The target is a site-specific integrase from Bacillus, or possibly one domain of it. Its binding site is mostly helical, with a stretch of nonpolar side chains bordered by arginines and lysines.

Target sequence: MKPKKFYDSEAAKECIKALYQIDIMWRLYFLGAMIGGLRRAEGLAFEWHLDVDWNAGGFYVNRSIPKTIDGKPLIKDPKSKKSKRFVKMPDWYMDELEKYYRMWKKEKLRLGDAWEGGEHQYIFHSGKGKPYYYTTPTTKWSKFTKKYELKKIRLHELRHTMVTLLIESGANYRALQERVGHASYRTTFDIYGHITKKLADVTAELFNNFDPKKRYGQ

The starting design is a 63-residue minibinder with two helices: NKEEAIEEAEKAIDKLLKELAKTVKKFFKSEDDDEQDDLIKEITDLLNAINQVLDDLGDKLAQ

Computed backbone of the complex, before any changes:
Amino acid sequence: MKPKKFYDSEAAKECIKALYQIDIMWRLYFLGAMIGGLRRAEGLAFEWHLDVDWNAGGFYVNRSIPKTIDGKPLIKDPKSKKSKRFVKMPDWYMDELEKYYRMWKKEKLRLGDAWEGGEHQYIFHSGKGKPYYYTTPTTKWSKFTKKYELKKIRLHELRHTMVTLLIESGANYRALQERVGHASYRTTFDIYGHITKKLADVTAELFNNFDPKKRYGQ
Amino acid sequence: NKEEAIEEAEKAIDKLLKELAKTVKKFFKSEDDDEQDDLIKEITDLLNAINQVLDDLGDKLAQ
Repeated sequence: MKPKKFYDSEAAKECIKALYQIDIMWRLYFLGAMIGGLRRAEGLAFEWHLDVDWNAGGFYVNRSIPKTIDGKPLIKDPKSKKSKRFVKMPDWYMDELEKYYRMWKKEKLRLGDAWEGGEHQYIFHSGKGKPYYYTTPTTKWSKFTKKYELKKIRLHELRHTMVTLLIESGANYRALQERVGHASYRTTFDIYGHITKKLADVTAELFNNFDPKKRYGQ
Repeated sequence: NKEEAIEEAEKAIDKLLKELAKTVKKFFKSEDDDEQDDLIKEITDLLNAINQVLDDLGDKLAQ
């Protein structure tokens, strides 16, 4: 069984810094994968008017583009209703998505008759409204990680990075500390220590599979 | 009583963290995308449950 690769919290921070150096469309695509756990094929299929819920703050995953055949996207519904899901995104992501949406509308208007998307509103399009060839995000990801000297992981493994980030940020200890204040300092410290220790144990077990010394010896 | 509330919360959090660790291990071993989606939901639900226990404790300690 091959060990899974992913970014830990420090590597994810470096990746995010580098993402703010690239084009906003690709930044939003890769952040969608890293923060939302979105699959390559799912991200390629998103359309503004069908899949974005501005009020709820996220994406509905309704379709995917797993292949490109003879230059045409193969568009698939999820295998089951169980695969159909809402992916909530942070407010800062949705703010940038809206900024990109305004840019997208201006570019469509500028292109006029050169627009090739028809009535489709593909969010992550290849320049004239058509979706990218299905493997393009994988190539873009590989070039991006190489250019910025980031640890090489597969695009699909951003889902594993997402889970790691969820675990590390998932317990809202700070909210508890704010509510109880100094009056319960000893108790707050004991609860914090307990939670931190258990989450650290879970996190450390994930990184044992990543430890070069264990994998390759000395 | 506040001491009782703390003990109850620690017990509940221990149980949830144990289940979280098991679910995370399953996720990292999984090769099936649909199974991964189910496990991500379970992980999220477990984290929300931990946060609910912390919120309930916060309410009791602020009284």

On binder helix 1, F27 and F28 lie against target H160 and V163. On helix 2, L47 meets target L166 and G170, while acidic residues pair with target R39, R85 and R159 at one end and R179 at the other. All structures and binding outcomes here are computed, not measured.

The first step, V24A in helix 1, is predicted to bind better than the starting design. Valine touches target I167 and L206, whereas alanine keeps only L206. Binder L20 now reaches target I167 and binder A21 meets target V202, although binder D34 loses its salt bridge to target R39. The smaller side chain may let the helix settle closer. V24A is carried forward.

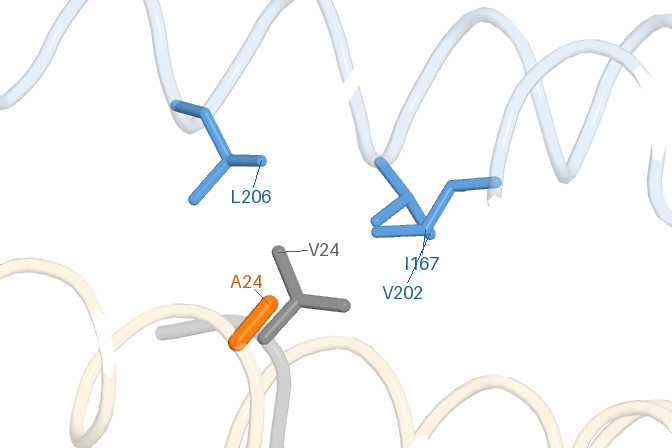
V24A near target I167, V202 and L206, with the old side chain gray, the new one orange and target residues blue. Dashes in these pictures mark polar contacts in a single prediction; the discussion ignores those that don't recur across predictions.

F28L/A62S presumably makes the binder far inferior to the best design so far. Leucine retains target L206 and F210 and makes a backbone hydrogen bond to K4, but gives up the ring's contacts with F6, H160 and V163. Binder position 62 only grazes target R179 either way, so the lost ring is the likelier cause, though the pair does not isolate it.

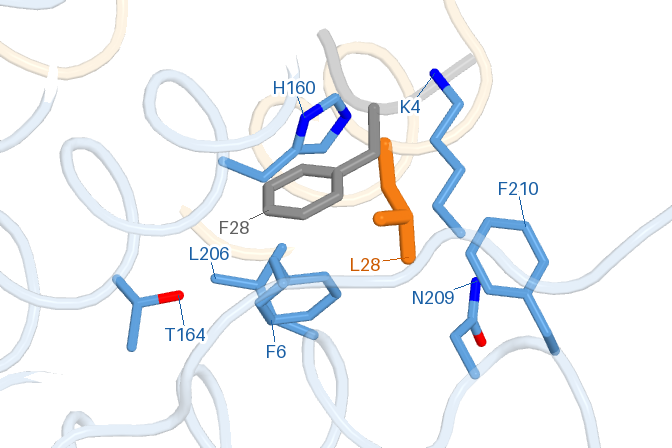
F28L among target K4, F6, H160, L206 and F210.

For L47W, the predicted change in binding is a large decrease. Leucine, midway along helix 2, rests on target L166 and G170; with tryptophan, the binder cannot be placed reliably. Packing against a glycine means lying close to the target's backbone, which probably leaves too little room for an indole ring.

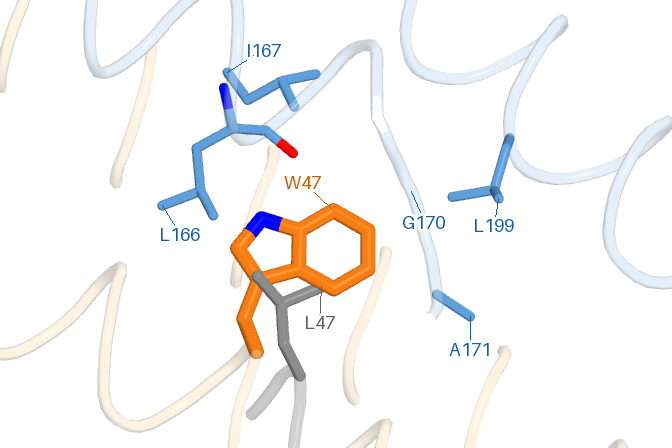
L47W beside target L166, I167, G170, A171 and L199.

Predicted binding with T44A/G58A roughly holds. In helix 2, position 44 loses a marginal contact with target L166, while A58 settles against target L176 and R179, which glycine hardly reaches. Binder D55 loses its backbone hydrogen bond to R179. Gains and losses may cancel, and the pair is not adopted.

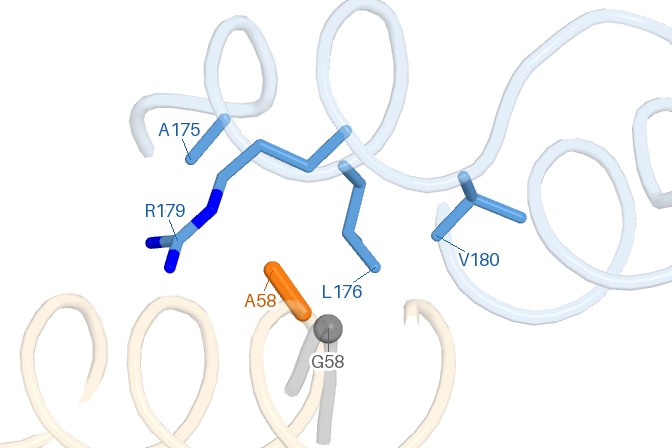
G58A facing target A175, L176, R179 and V180.

Versus the best design so far, L47N/G58N is predicted to bind far worse. N47 only skims target L166 and G170, where leucine sits firmly, and N58 finds no lasting partner. The binder shifts, separating its I13 from target I195 and its L17 from target K198 and L199. A polar amide plausibly suits the nonpolar patch at position 47 poorly, but either replacement could contribute.

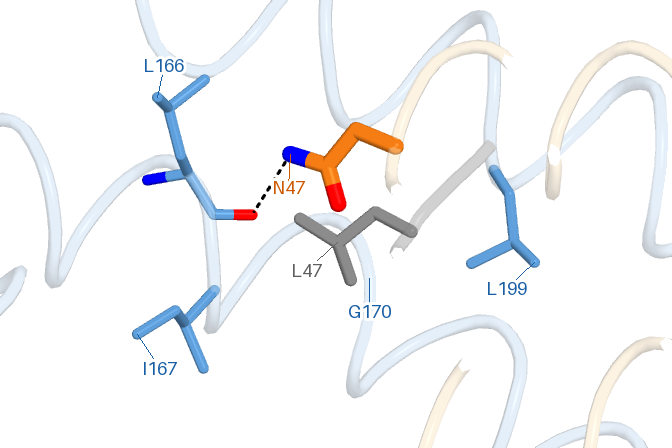
L47N with target L166, I167, G170 and L199.

L17Q is expected to make the binder inferior to the best design so far. This helix 1 leucine lies against target K198 and L199, and glutamine keeps no steady contact. The hydrogen bond from binder D14 to target H194 also disappears. Lysine has a long hydrocarbon stem beneath its charge, which may explain why a nonpolar neighbor suits it here.

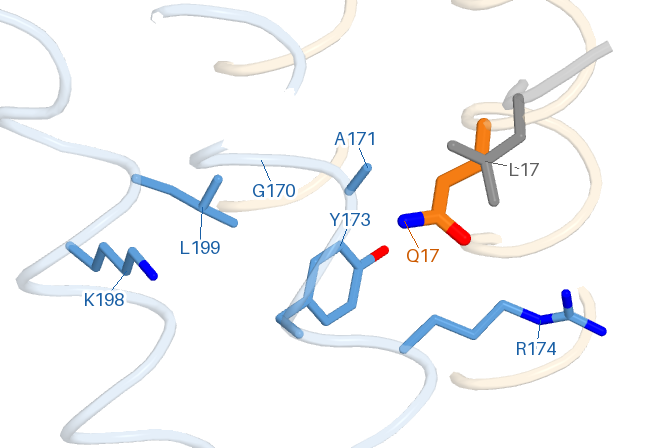
L17Q near target Y173, K198 and L199.

The next step, Q36E/L47M, brings a large decrease in computed binding. At binder position 36, a hydrogen bond to target R159 becomes a salt bridge, and M47 adds target I167 and A171 to leucine's contacts. These apparent gains do not explain the result. Burying a charge and immobilizing a flexible methionine both carry costs, but neither replacement is tested alone.

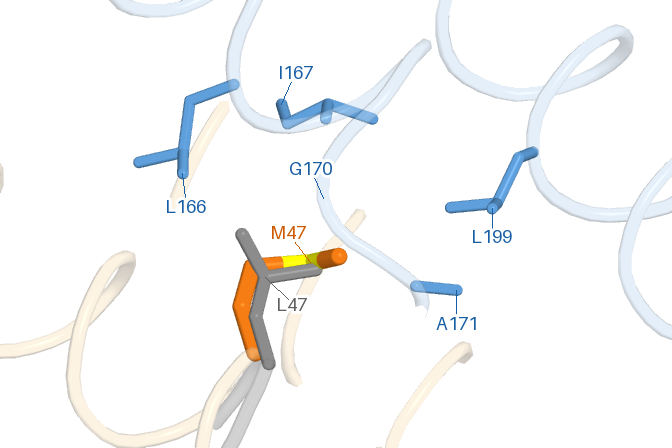
L47M beside target L166, I167, G170 and A171.

Modelled binding with F27N worsens sharply. Phenylalanine, near the end of helix 1, spans target R159, H160 and V163, and the variant has no dependable bound arrangement. A short, polar amide probably cannot stand in for the broad face of the ring.

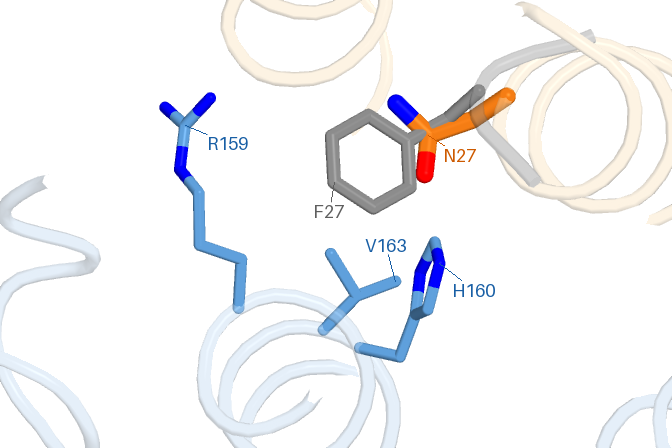
F27N against target R159, H160 and V163.

Compared with the best design so far, D33R/D59Y is predicted to bind far worse. The aspartates sit at opposite ends of helix 2 and form salt bridges with target R39 and R179, respectively. The variant removes both negative charges and puts a positive one near R39, and its placement becomes uncertain. Lost charge pairing is a likely cause, with each replacement's share unknown.

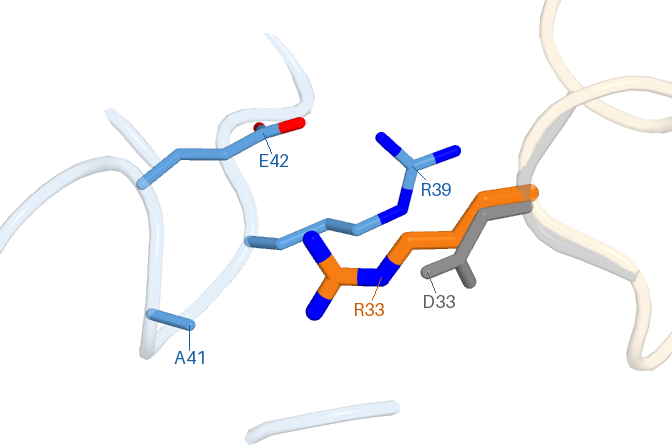
D33R, laid onto the earlier design's pose, near target R39, A41 and E42.

I43M presumably leaves the binder much weaker than the best design so far. This helix 2 isoleucine lightly brushes target V163, L166 and I167, while methionine presses on V163 alone. Elsewhere, binder D37 loses its salt bridge to target R85, and binder K29 leaves target M1 and F210. The branched isoleucine may help position its neighbors despite making little contact itself.

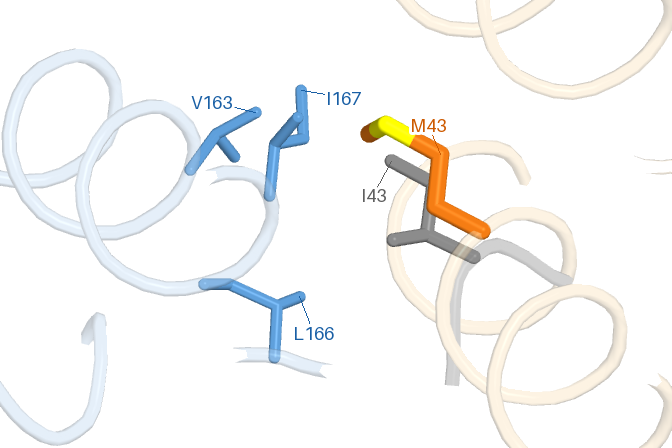
I43M next to target V163, L166 and I167.

The computed effect of F28V is a large drop in binding. Phenylalanine fills a pocket lined by target F6, H160, V163, L206 and F210, and with valine no convincing complex emerges. Together with the earlier leucine variant, this suggests that being nonpolar is not enough without the ring's reach and shape.

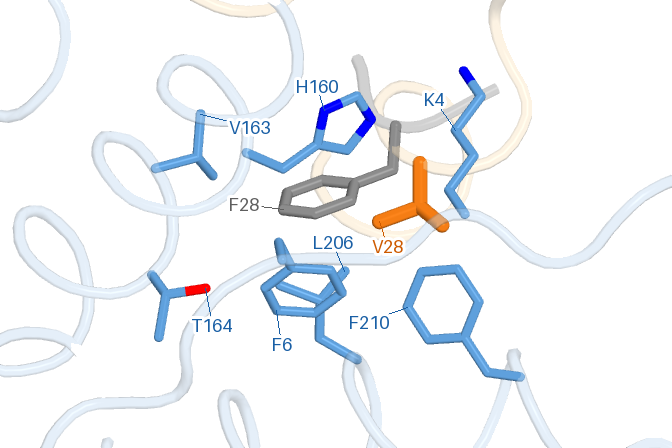
F28V among target F6, H160, V163, L206 and F210.

Predicted binding with K29F worsens greatly. At the end of helix 1, lysine lies along target M1 and F210, and phenylalanine trades these for N209. The rigid ring may be unable to follow the path of lysine's flexible chain, so a more hydrophobic residue ends up against a polar one.

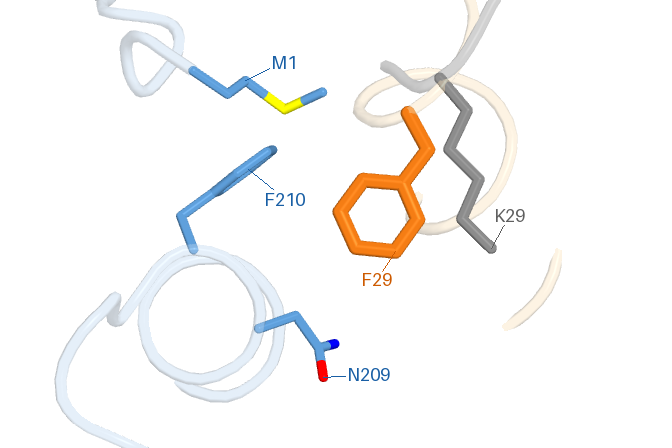
K29F near target M1, N209 and F210.

Against the best design so far, F28Y is predicted to bind far worse. Tyrosine keeps most of phenylalanine's contacts and adds hydrogen bonds to target T164 and the backbone of H160. However, it loses target F210, and binder A24 parts from target L206. Accommodating the hydroxyl may disturb the packing by more than the hydrogen bonds repay.

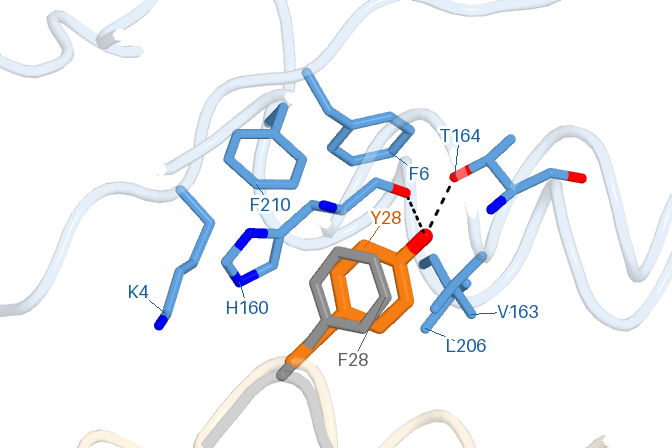
F28Y with target F6, H160, V163, T164, L206 and F210.

E10L/D55E presumably makes the binder superior to the best design so far, which still carries only V24A. In helix 1, E10 has no stable partner, whereas leucine lies against target H194. In helix 2, E55 keeps the salt bridge to target R179 and exchanges a backbone hydrogen bond for packing along that arginine. Added surface burial at either position could account for the gain, and both replacements are carried forward.

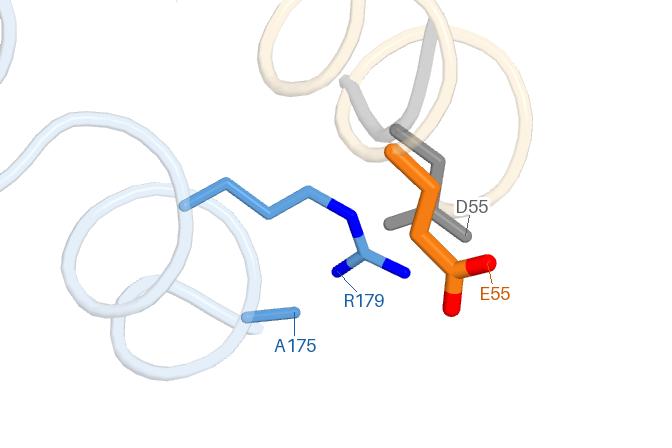
D55E beside target A175 and R179.

For A24M, the prediction is a steep decrease in binding. Alanine fits against target L206, but methionine leaves the binder without a reliable placement. Since alanine also outperforms valine, the simplest inference is that helix 1 passes too close to the target here for a larger side chain.

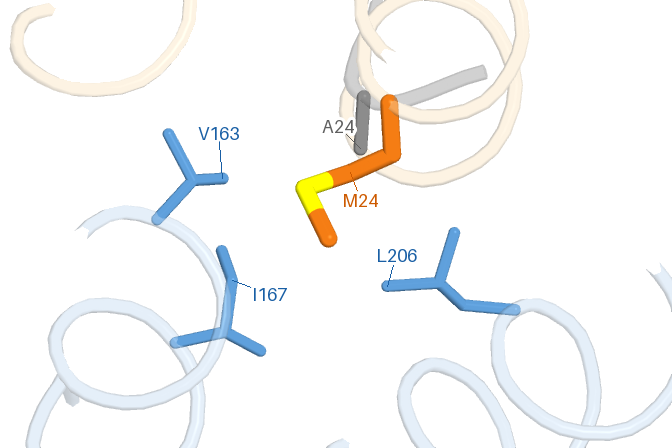
A24M facing target V163, I167 and L206.

Computed binding with L54I stays about level. Both isomers touch target I195 from helix 2, and isoleucine also reaches target L176. The position appears to tolerate either shape, and the added contact brings no clear benefit, so leucine stays.

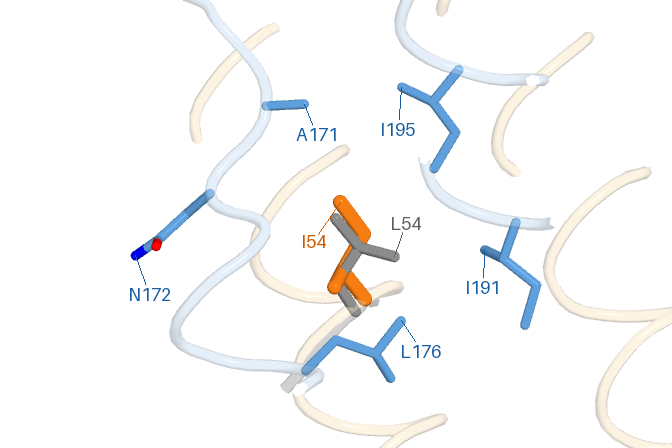
L54I near target L176, I191 and I195.

Versus the best design so far, G58A alone is predicted to bind better. Glycine scarcely meets the target, whereas alanine's methyl group nestles against target A175, L176 and R179, and binder A62 also comes to rest on R179. Alanine probably fills a small gap while steadying helix 2, and it is kept. Its earlier neutral showing included T44A and preceded E10L/D55E, and either difference might have hidden the benefit.

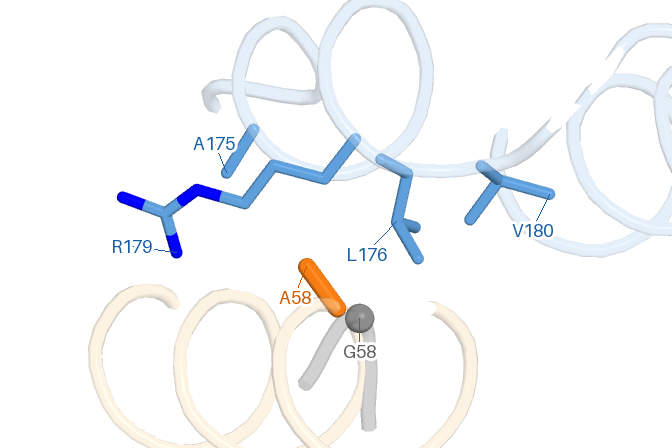
G58A against target A175, L176, R179 and V180.

The best design overall carries E10L/V24A/D55E/G58A, has a confidently modelled interface, and is predicted to bind far better than the start.

Final sequence: NKEEAIEEALKAIDKLLKELAKTAKKFFKSEDDDEQDDLIKEITDLLNAINQVLEDLADKLAQ

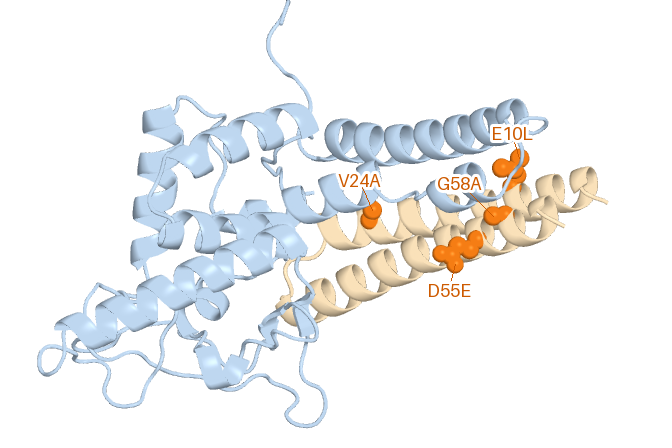
The final complex, with the target pale blue, the binder pale orange and side chains that differ from the start as orange spheres.

For this target, the predictions favor a closely fitted nonpolar core. On the binder, that means phenylalanine at 27 and 28 around target H160 and V163, leucine at 17 against target K198 and L199, and leucine at 47 against target L166 and G170. Binder I43 and K29 are best retained, while position 54 accepts leucine or isoleucine. Alanine is preferred at 24 and 58, where the helices appear to run close to the target.

Around this core, the predictions favor acidic residues on helix 2, with D33 and D37 facing the target's arginine cluster around R39, and D59 facing target R179. Leucine at binder position 10 and glutamate at 55 are favored as a pair. The changes to avoid are extra bulk at 24 or 47, polar side chains in the core, and leucine, valine or tyrosine in place of F28, even when a replacement offers new hydrogen bonds.